A nanobody against the histidine biosynthesis protein HisIE

The surface that this nanobody covered on HisIE, a bifunctional enzyme of histidine biosynthesis, combined one face of a helix with neighbouring strands and loops. Charged side chains lay there among leucines and aromatic rings. Every effect on binding described here, like every structure, came from computation rather than experiment.

Target sequence: MAKEYTEELLIDFGSDGKKLLPVVTQDFTTKEVLILSFVNQEAFEETRRSGYATYWSRSRNELWKKGLTSGDLLRMEEIRINCEQNSLLYLVTPEGKGACHAKDESGMPFSSCYYRKITDSNKLEKI

Starting binder: QVQLQESGGGLVQPGGSLRLSCAASGLTSDNYIMSWYRQAPGKERELVATTGTTEKLKQYADSVKGRFTISRDNAKNTVSLQMNSLKPEDTAVYYCNLILLRNRRATRYWGQGTQVTVSS

In silico complex, binder last:
Amino acid sequence: MAKEYTEELLIDFGSDGKKLLPVVTQDFTTKEVLILSFVNQEAFEETRRSGYATYWSRSRNELWKKGLTSGDLLRMEEIRINCEQNSLLYLVTPEGKGACHAKDESGMPFSSCYYRKITDSNKLEKI
Amino acid sequence: QVQLQESGGGLVQPGGSLRLSCAASGLTSDNYIMSWYRQAPGKERELVATTGTTEKLKQYADSVKGRFTISRDNAKNTVSLQMNSLKPEDTAVYYCNLILLRNRRATRYWGQGTQVTVSS
């Protein structure tokens, strides 16, 4: 049965578990999209085991657990998967002040990494 | 009551090595994360290294990558930090941190800290 129509979890992390899947992280209550990130098999399993969103950083080639320093951890409510089982949606409740590494002028983390829009003049404007 | 005891700090010359250790007692669950943080004078406390709930996943600050190695001994509930190629910039109080993950809650515990001084 094609991946779209099965009830079986058939995520392909590759034979060594290192193939990356994109993950959209969304606030469970507000539905705000917070972050786009990636997981390998170990980061996906750590997320499920710990109950807190855990990612794999391609640029750092290591684990990336969001909010570990700041206390802005992202508590998992639900994991959803797309039709082809090649991308994930993490529905979370943020336990801190913001999900983004970036901070505003007062030092407060932005609630979402998508805090700027692209304008018609190819400039960025904070939302 | 969870308690954390750090050891292994001290004075070392640039280029030297130290190994920090942190032992956890009073744990009520095996679902926890152990980390090392540090705080230099006049600066905010920052993450140095962490494991996930197992030894399989590790995370490092950019400033210590390739020089420091975190390891976790689940049998002893101990985390260690091997610090090689030490620099004056590594001078700080190093704190052990444990996050207990239970009943959809994360509870943080801190050690008292151990001083690391890198000086000629």

Residues are numbered sequentially along each chain, not by an antibody scheme. Each mutant was made from, and compared with, the best design so far, called the reference.

The first mutant combined K58T in CDR2 with R105P in CDR3. K58 had only grazed target E62 and L63, and R105 had grazed target Y52. Carrying these edits, the binder was predicted to bind better, and it became the reference. P105 rested against target E95, and the adjacent binder R104 gained packing on target R75. Proline may have steadied the loop, although neither edit was tested alone.

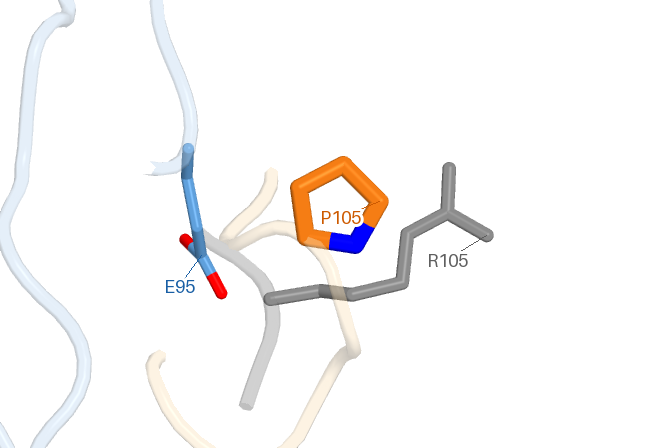
R105P near target E95, with the old binder laid onto the new pose, the old side chain gray, the new one orange and the target blue. Dashes in these pictures mark polar contacts in a single prediction; the text follows the consensus of the predictions, so the two can differ.

A106I and R108P both altered CDR3. A106 had packed against target Y52 and hydrogen-bonded through its backbone to target E95, while R108 had bonded to the backbone of target L68. This mutant was predicted to bind far more loosely and was dropped. No reliable pose emerged to explain why, but a branched side chain or a constrained backbone could have disturbed the loop.

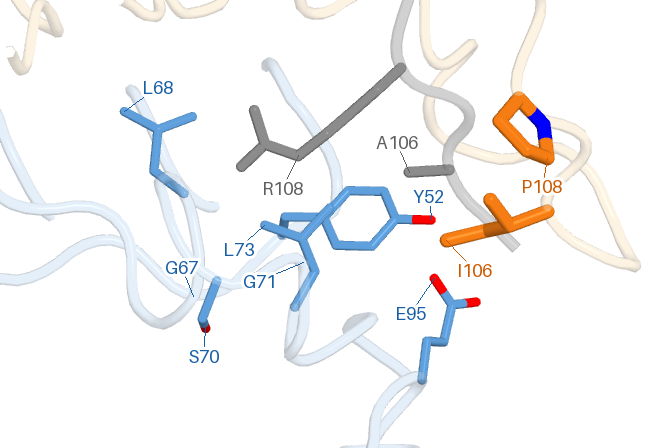
A106I and R108P with target Y52, L68, L73 and E95.

T53A in CDR2 was paired with A106S. T53 had hydrogen-bonded to E46 and R49 on the target helix, and A106 lay against target Y52. In predicted binding, the mutant was about unchanged, and the reference stood. A53 merely brushed target R49, whereas the S106 hydroxyl bonded to target E95. A gain in one place may have offset a loss in the other.

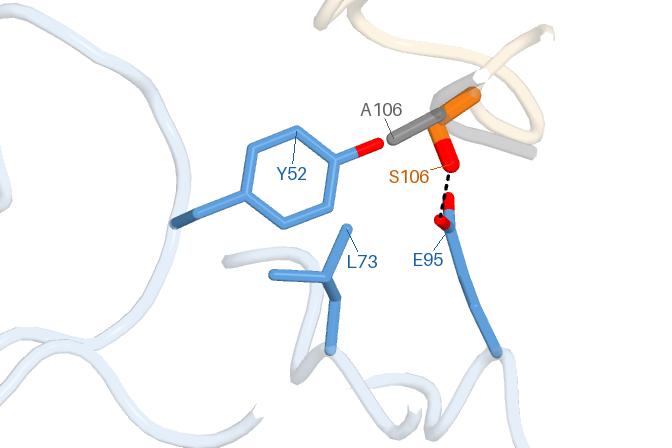
A106S with target Y52, L73 and E95.

A106S, again replacing the alanine on target Y52, next came with M34A in CDR1, where the methionine had made no lasting target contact. With these edits, the binder was greatly improved in predicted binding, and both were carried forward. S106 bonded to target E95 through its hydroxyl and to target Y52 and E95 through its backbone. A34 made no steady contact, but binder I33 gained packing on target L73, as did binder K56 on target E42. The smaller residue may have let the loops settle differently, though its share of the gain could not be separated from the serine's.

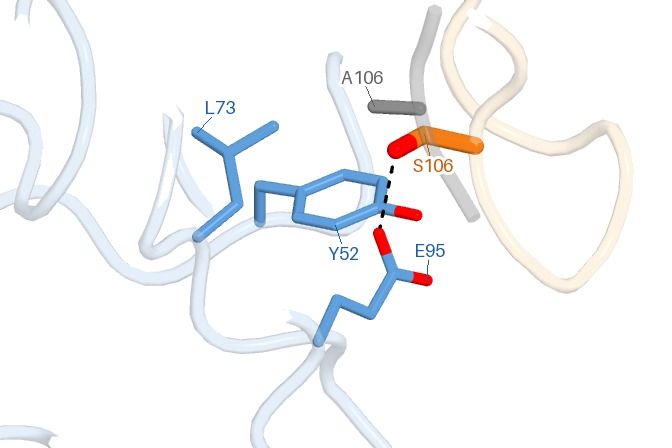
A106S beside target Y52, L73 and E95.

N31L in CDR1 accompanied L57F in CDR2. N31 had bonded to the backbone of target S50, and L57 had nestled among target E46, L63, W64 and K65. The computed result was much looser binding, so neither edit was kept. L31 lay against target R49 without the hydrogen bond, and F57 reached target T54 but no longer packed on W64 or K65. The flat ring may have fitted this patch less well than leucine.

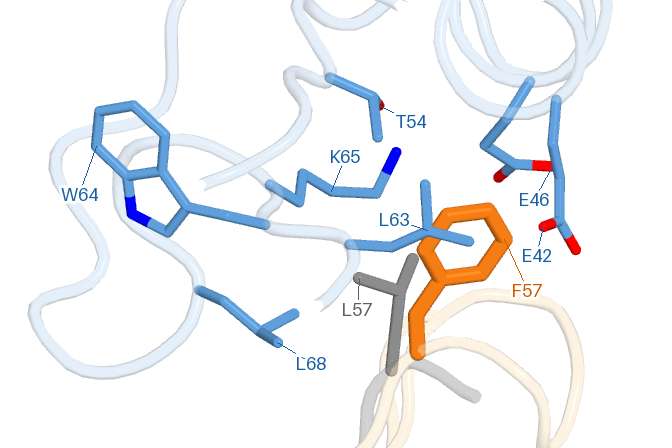
L57F among target E46, T54, L63, W64 and K65.

P105L and S106I replaced the proline resting on target E95 and the serine bonded to target Y52 and E95. In modelled binding, the mutant was severely impaired and was set aside. I106 packed against target Y52, L73 and E95 but made none of the serine's hydrogen bonds, and L105 only skimmed Y52. Added nonpolar contact apparently did not repay what was lost.

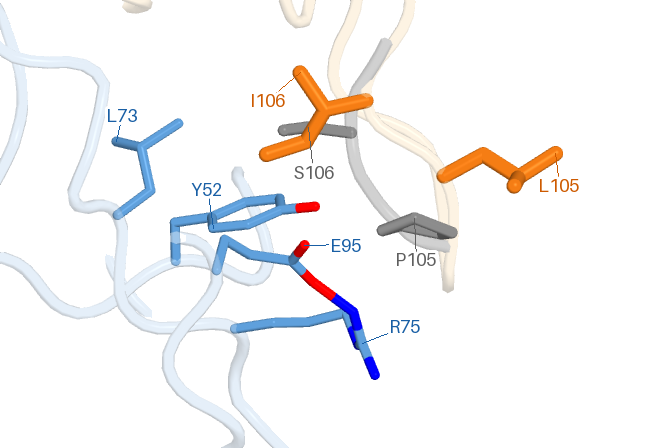
P105L and S106I with target Y52, L73, R75 and E95.

L57T shortened the leucine lying between the target's helix and strand, while R102Q replaced a CDR3 arginine bonded to the backbone of target R48 and R49. Bearing both, the binder was expected to bind far less well than the reference, which stayed. T57 kept its packing only on target L63, and Q102 had no steady contact. Threonine was probably too short and polar to fill the leucine's place, although that edit was not isolated.

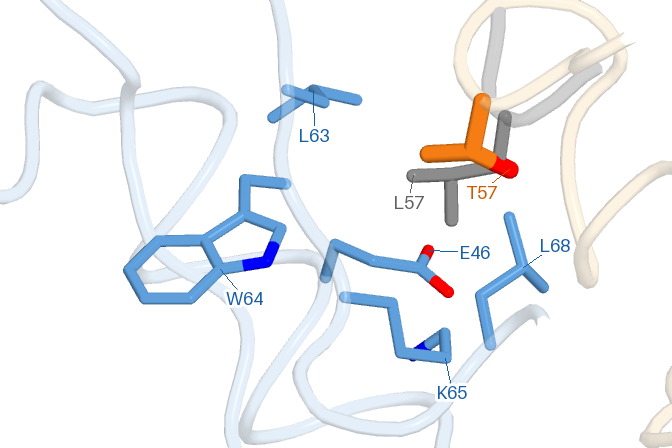
L57T among target E46, L63, W64, K65 and L68.

R104Y and P105V changed neighbours in CDR3. R104 had lain against target R75, despite their like charges, and formed a salt bridge with target E77; P105 had rested on target E95. This pair was predicted to loosen binding and was not retained. Y104 bonded to target R75 through its backbone without packing there, and V105 made only glancing contacts. Poorer packing or the loss of proline's stiffness may have been responsible.

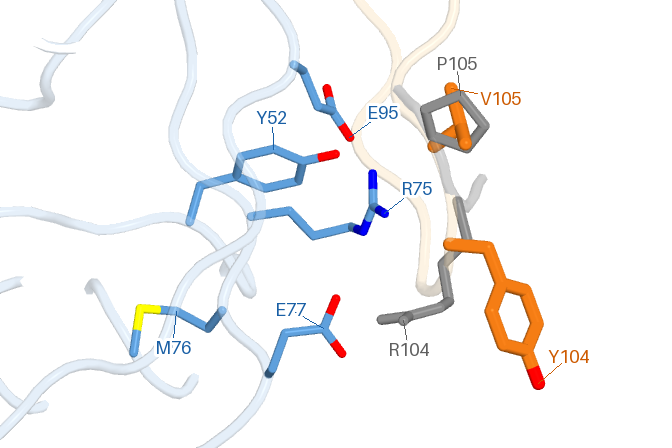
R104Y and P105V with target Y52, R75, E77 and E95.

G52E and T54D put acidic groups into CDR2, where G52 had lightly touched target L68, and T54 target E46 and L63. Predicted binding was heavily impaired, and the reference was kept. E52 formed salt bridges with target R49 and K65 but also sat close to target E46, while D54 found no steady partner. Binder T53 lost its hydrogen bond to E46. Charge repulsion and new bulk plausibly outweighed the salt bridges.

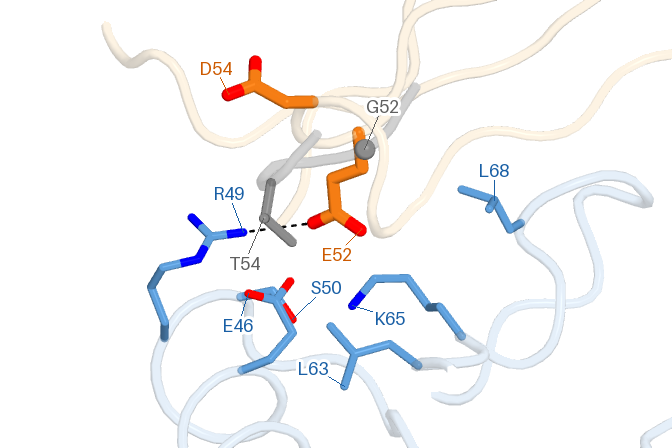
G52E and T54D with target E46, R49, L63 and K65.

R102A and R104P removed arginines from CDR3. R102 had bonded to the backbone of target R48 and R49, and R104 had paired with target E77 while lying against target R75. Carrying these edits, the binder was improved in predicted binding and became the reference. A102 made no steady contact, and P104 kept the packing on R75. The contacts, mostly losses, did not readily explain the gain. Relief of repulsion near target R75, or a stiffer loop, may have contributed.

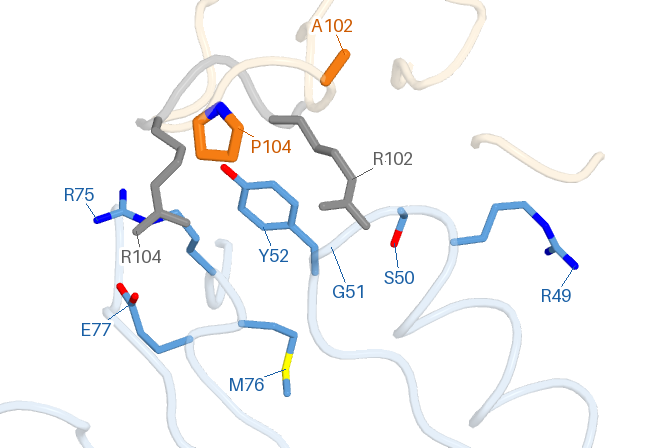
R102A and R104P with target R49, S50, R75 and E77.

L101S and P105V followed in the same loop. L101 had packed against target Y52, while P105 now only brushed target Y52, R75 and E95. The mutant was computed to bind far more loosely and was discarded. Its pose was too uncertain to interpret, but the loss of leucine's nonpolar cover over the tyrosine was a plausible cause, as was the loss of the proline.

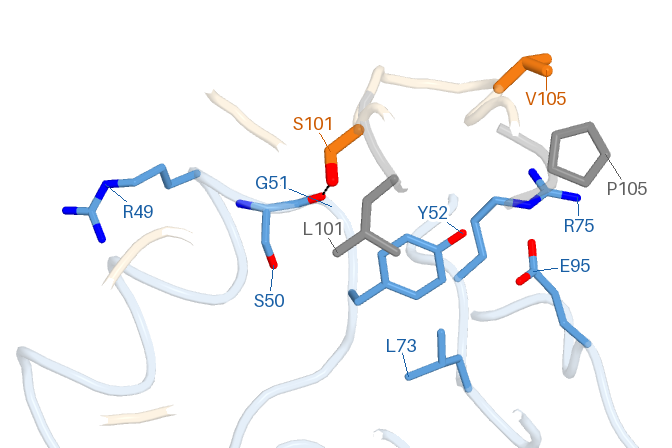
L101S and P105V with target S50, Y52, R75 and E95.

K56S in CDR2 came with R108P in CDR3. K56 had formed a salt bridge with target E42, and R108 had only skimmed target S70 and G71. In predicted binding, this mutant was greatly impaired, and it too was dropped. It could not be placed reliably on the target. The salt bridge may have mattered, but both mutants containing R108P lacked a dependable pose, which cast suspicion on that proline.

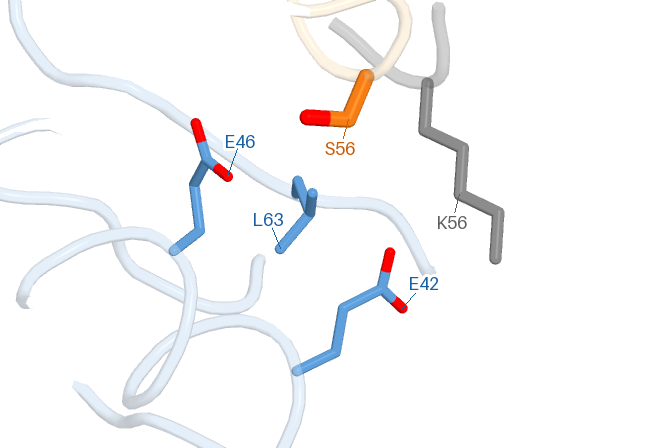
K56S with target E42, E46 and L63.

P105G and R108K altered residues with only light contacts, P105 near target Y52, R75 and E95, and R108 near target S70 and G71. With this pair, the binder was predicted to bind less well than the reference, which remained. G105 kept the light contacts, K108 had no steady ones, and binder P104 traded packing on target R75 for a backbone hydrogen bond. These small changes explained little, though glycine may have made the loop too flexible.

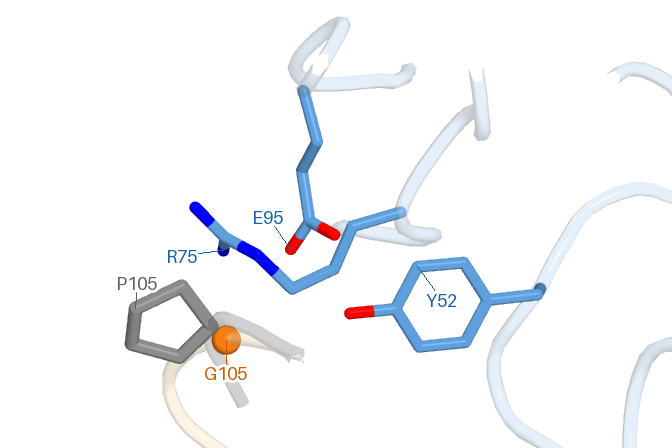
P105G with target Y52, R75 and E95.

L57M and S106R replaced the leucine set among target E46, L63, W64, K65 and L68 and the serine bonded to target Y52 and E95. Much looser binding was predicted, and the edits were left behind. No trustworthy pose was obtained. Arginine may have been too long for the serine's site, and flexible methionine may have filled the leucine's less snugly.

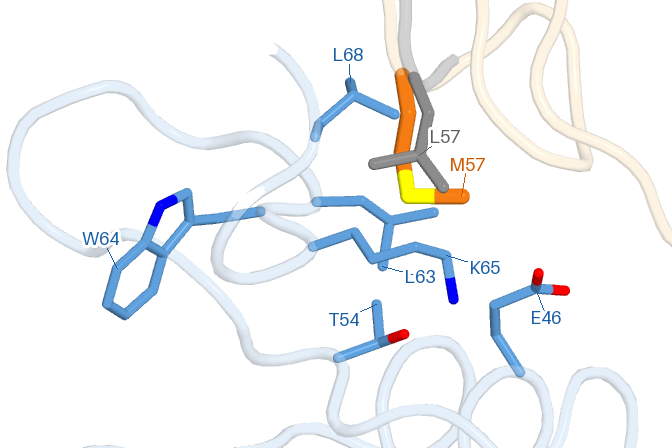
L57M among target E46, L63, W64, K65 and L68.

T50V in CDR2 was combined with S106K. T50 had rested on target L68, and S106 had bonded to target Y52 and E95. In computed binding, the mutant was impaired and was not adopted. V50 preserved the contact with L68. K106 lay against target L73 and bonded to the backbone of E95, but the serine's own bonds were gone. A positive charge near the glutamate seemed a poor substitute for a short, well-placed hydroxyl.

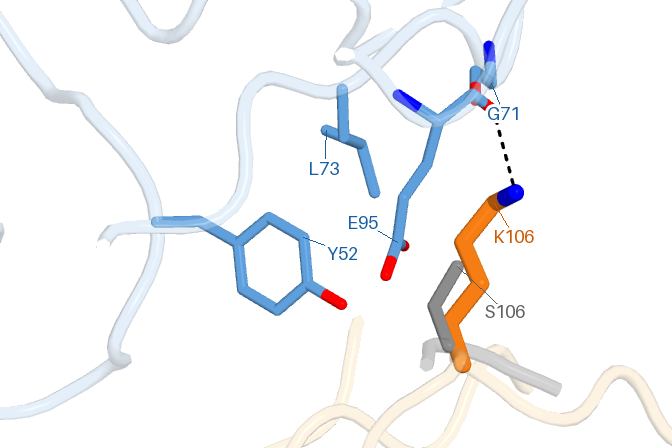
S106K with target Y52, G71, L73 and E95.

The best design overall carried M34A, K58T, R102A, R104P, R105P and A106S. It was predicted to bind far better than the starting nanobody, and its interface was modelled with confidence.

Final binder: QVQLQESGGGLVQPGGSLRLSCAASGLTSDNYIASWYRQAPGKERELVATTGTTEKLTQYADSVKGRFTISRDNAKNTVSLQMNSLKPEDTAVYYCNLILLANPPSTRYWGQGTQVTVSS

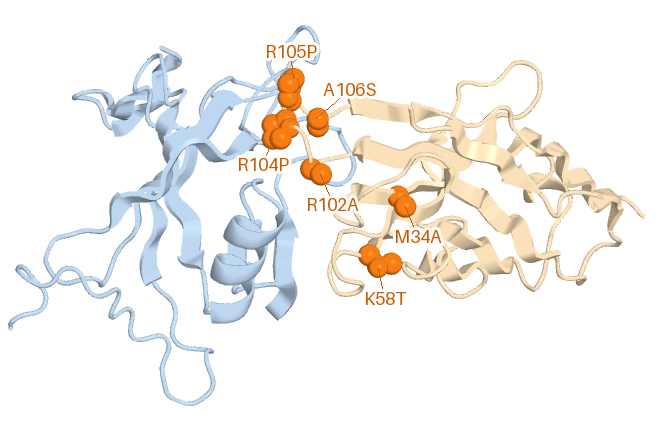
The whole final complex, with the target pale blue, the binder pale orange and the side chains that differ from the start as orange spheres.

On this surface, the predictions favored aliphatic packing bordered by short polar side chains. Binder L57 lay between the target's helix and strand, I33 and T50 covered target L68, and L101 covered target Y52. Along the target helix, binder N31, T53 and K56 supplied polar partners for S50, E46 and E42 respectively. In CDR3, the favored design had prolines at 104 and 105 and a serine at 106 bonded to target Y52 and E95, and it did without the arginines at 102, 104 and 105.

Because the edits came in pairs, the warnings for single positions remained inferences. The predictions disfavored mutants that replaced binder L57, L101 or P105, put a large side chain at 106 or a proline at 108, or brought acidic groups toward target E46.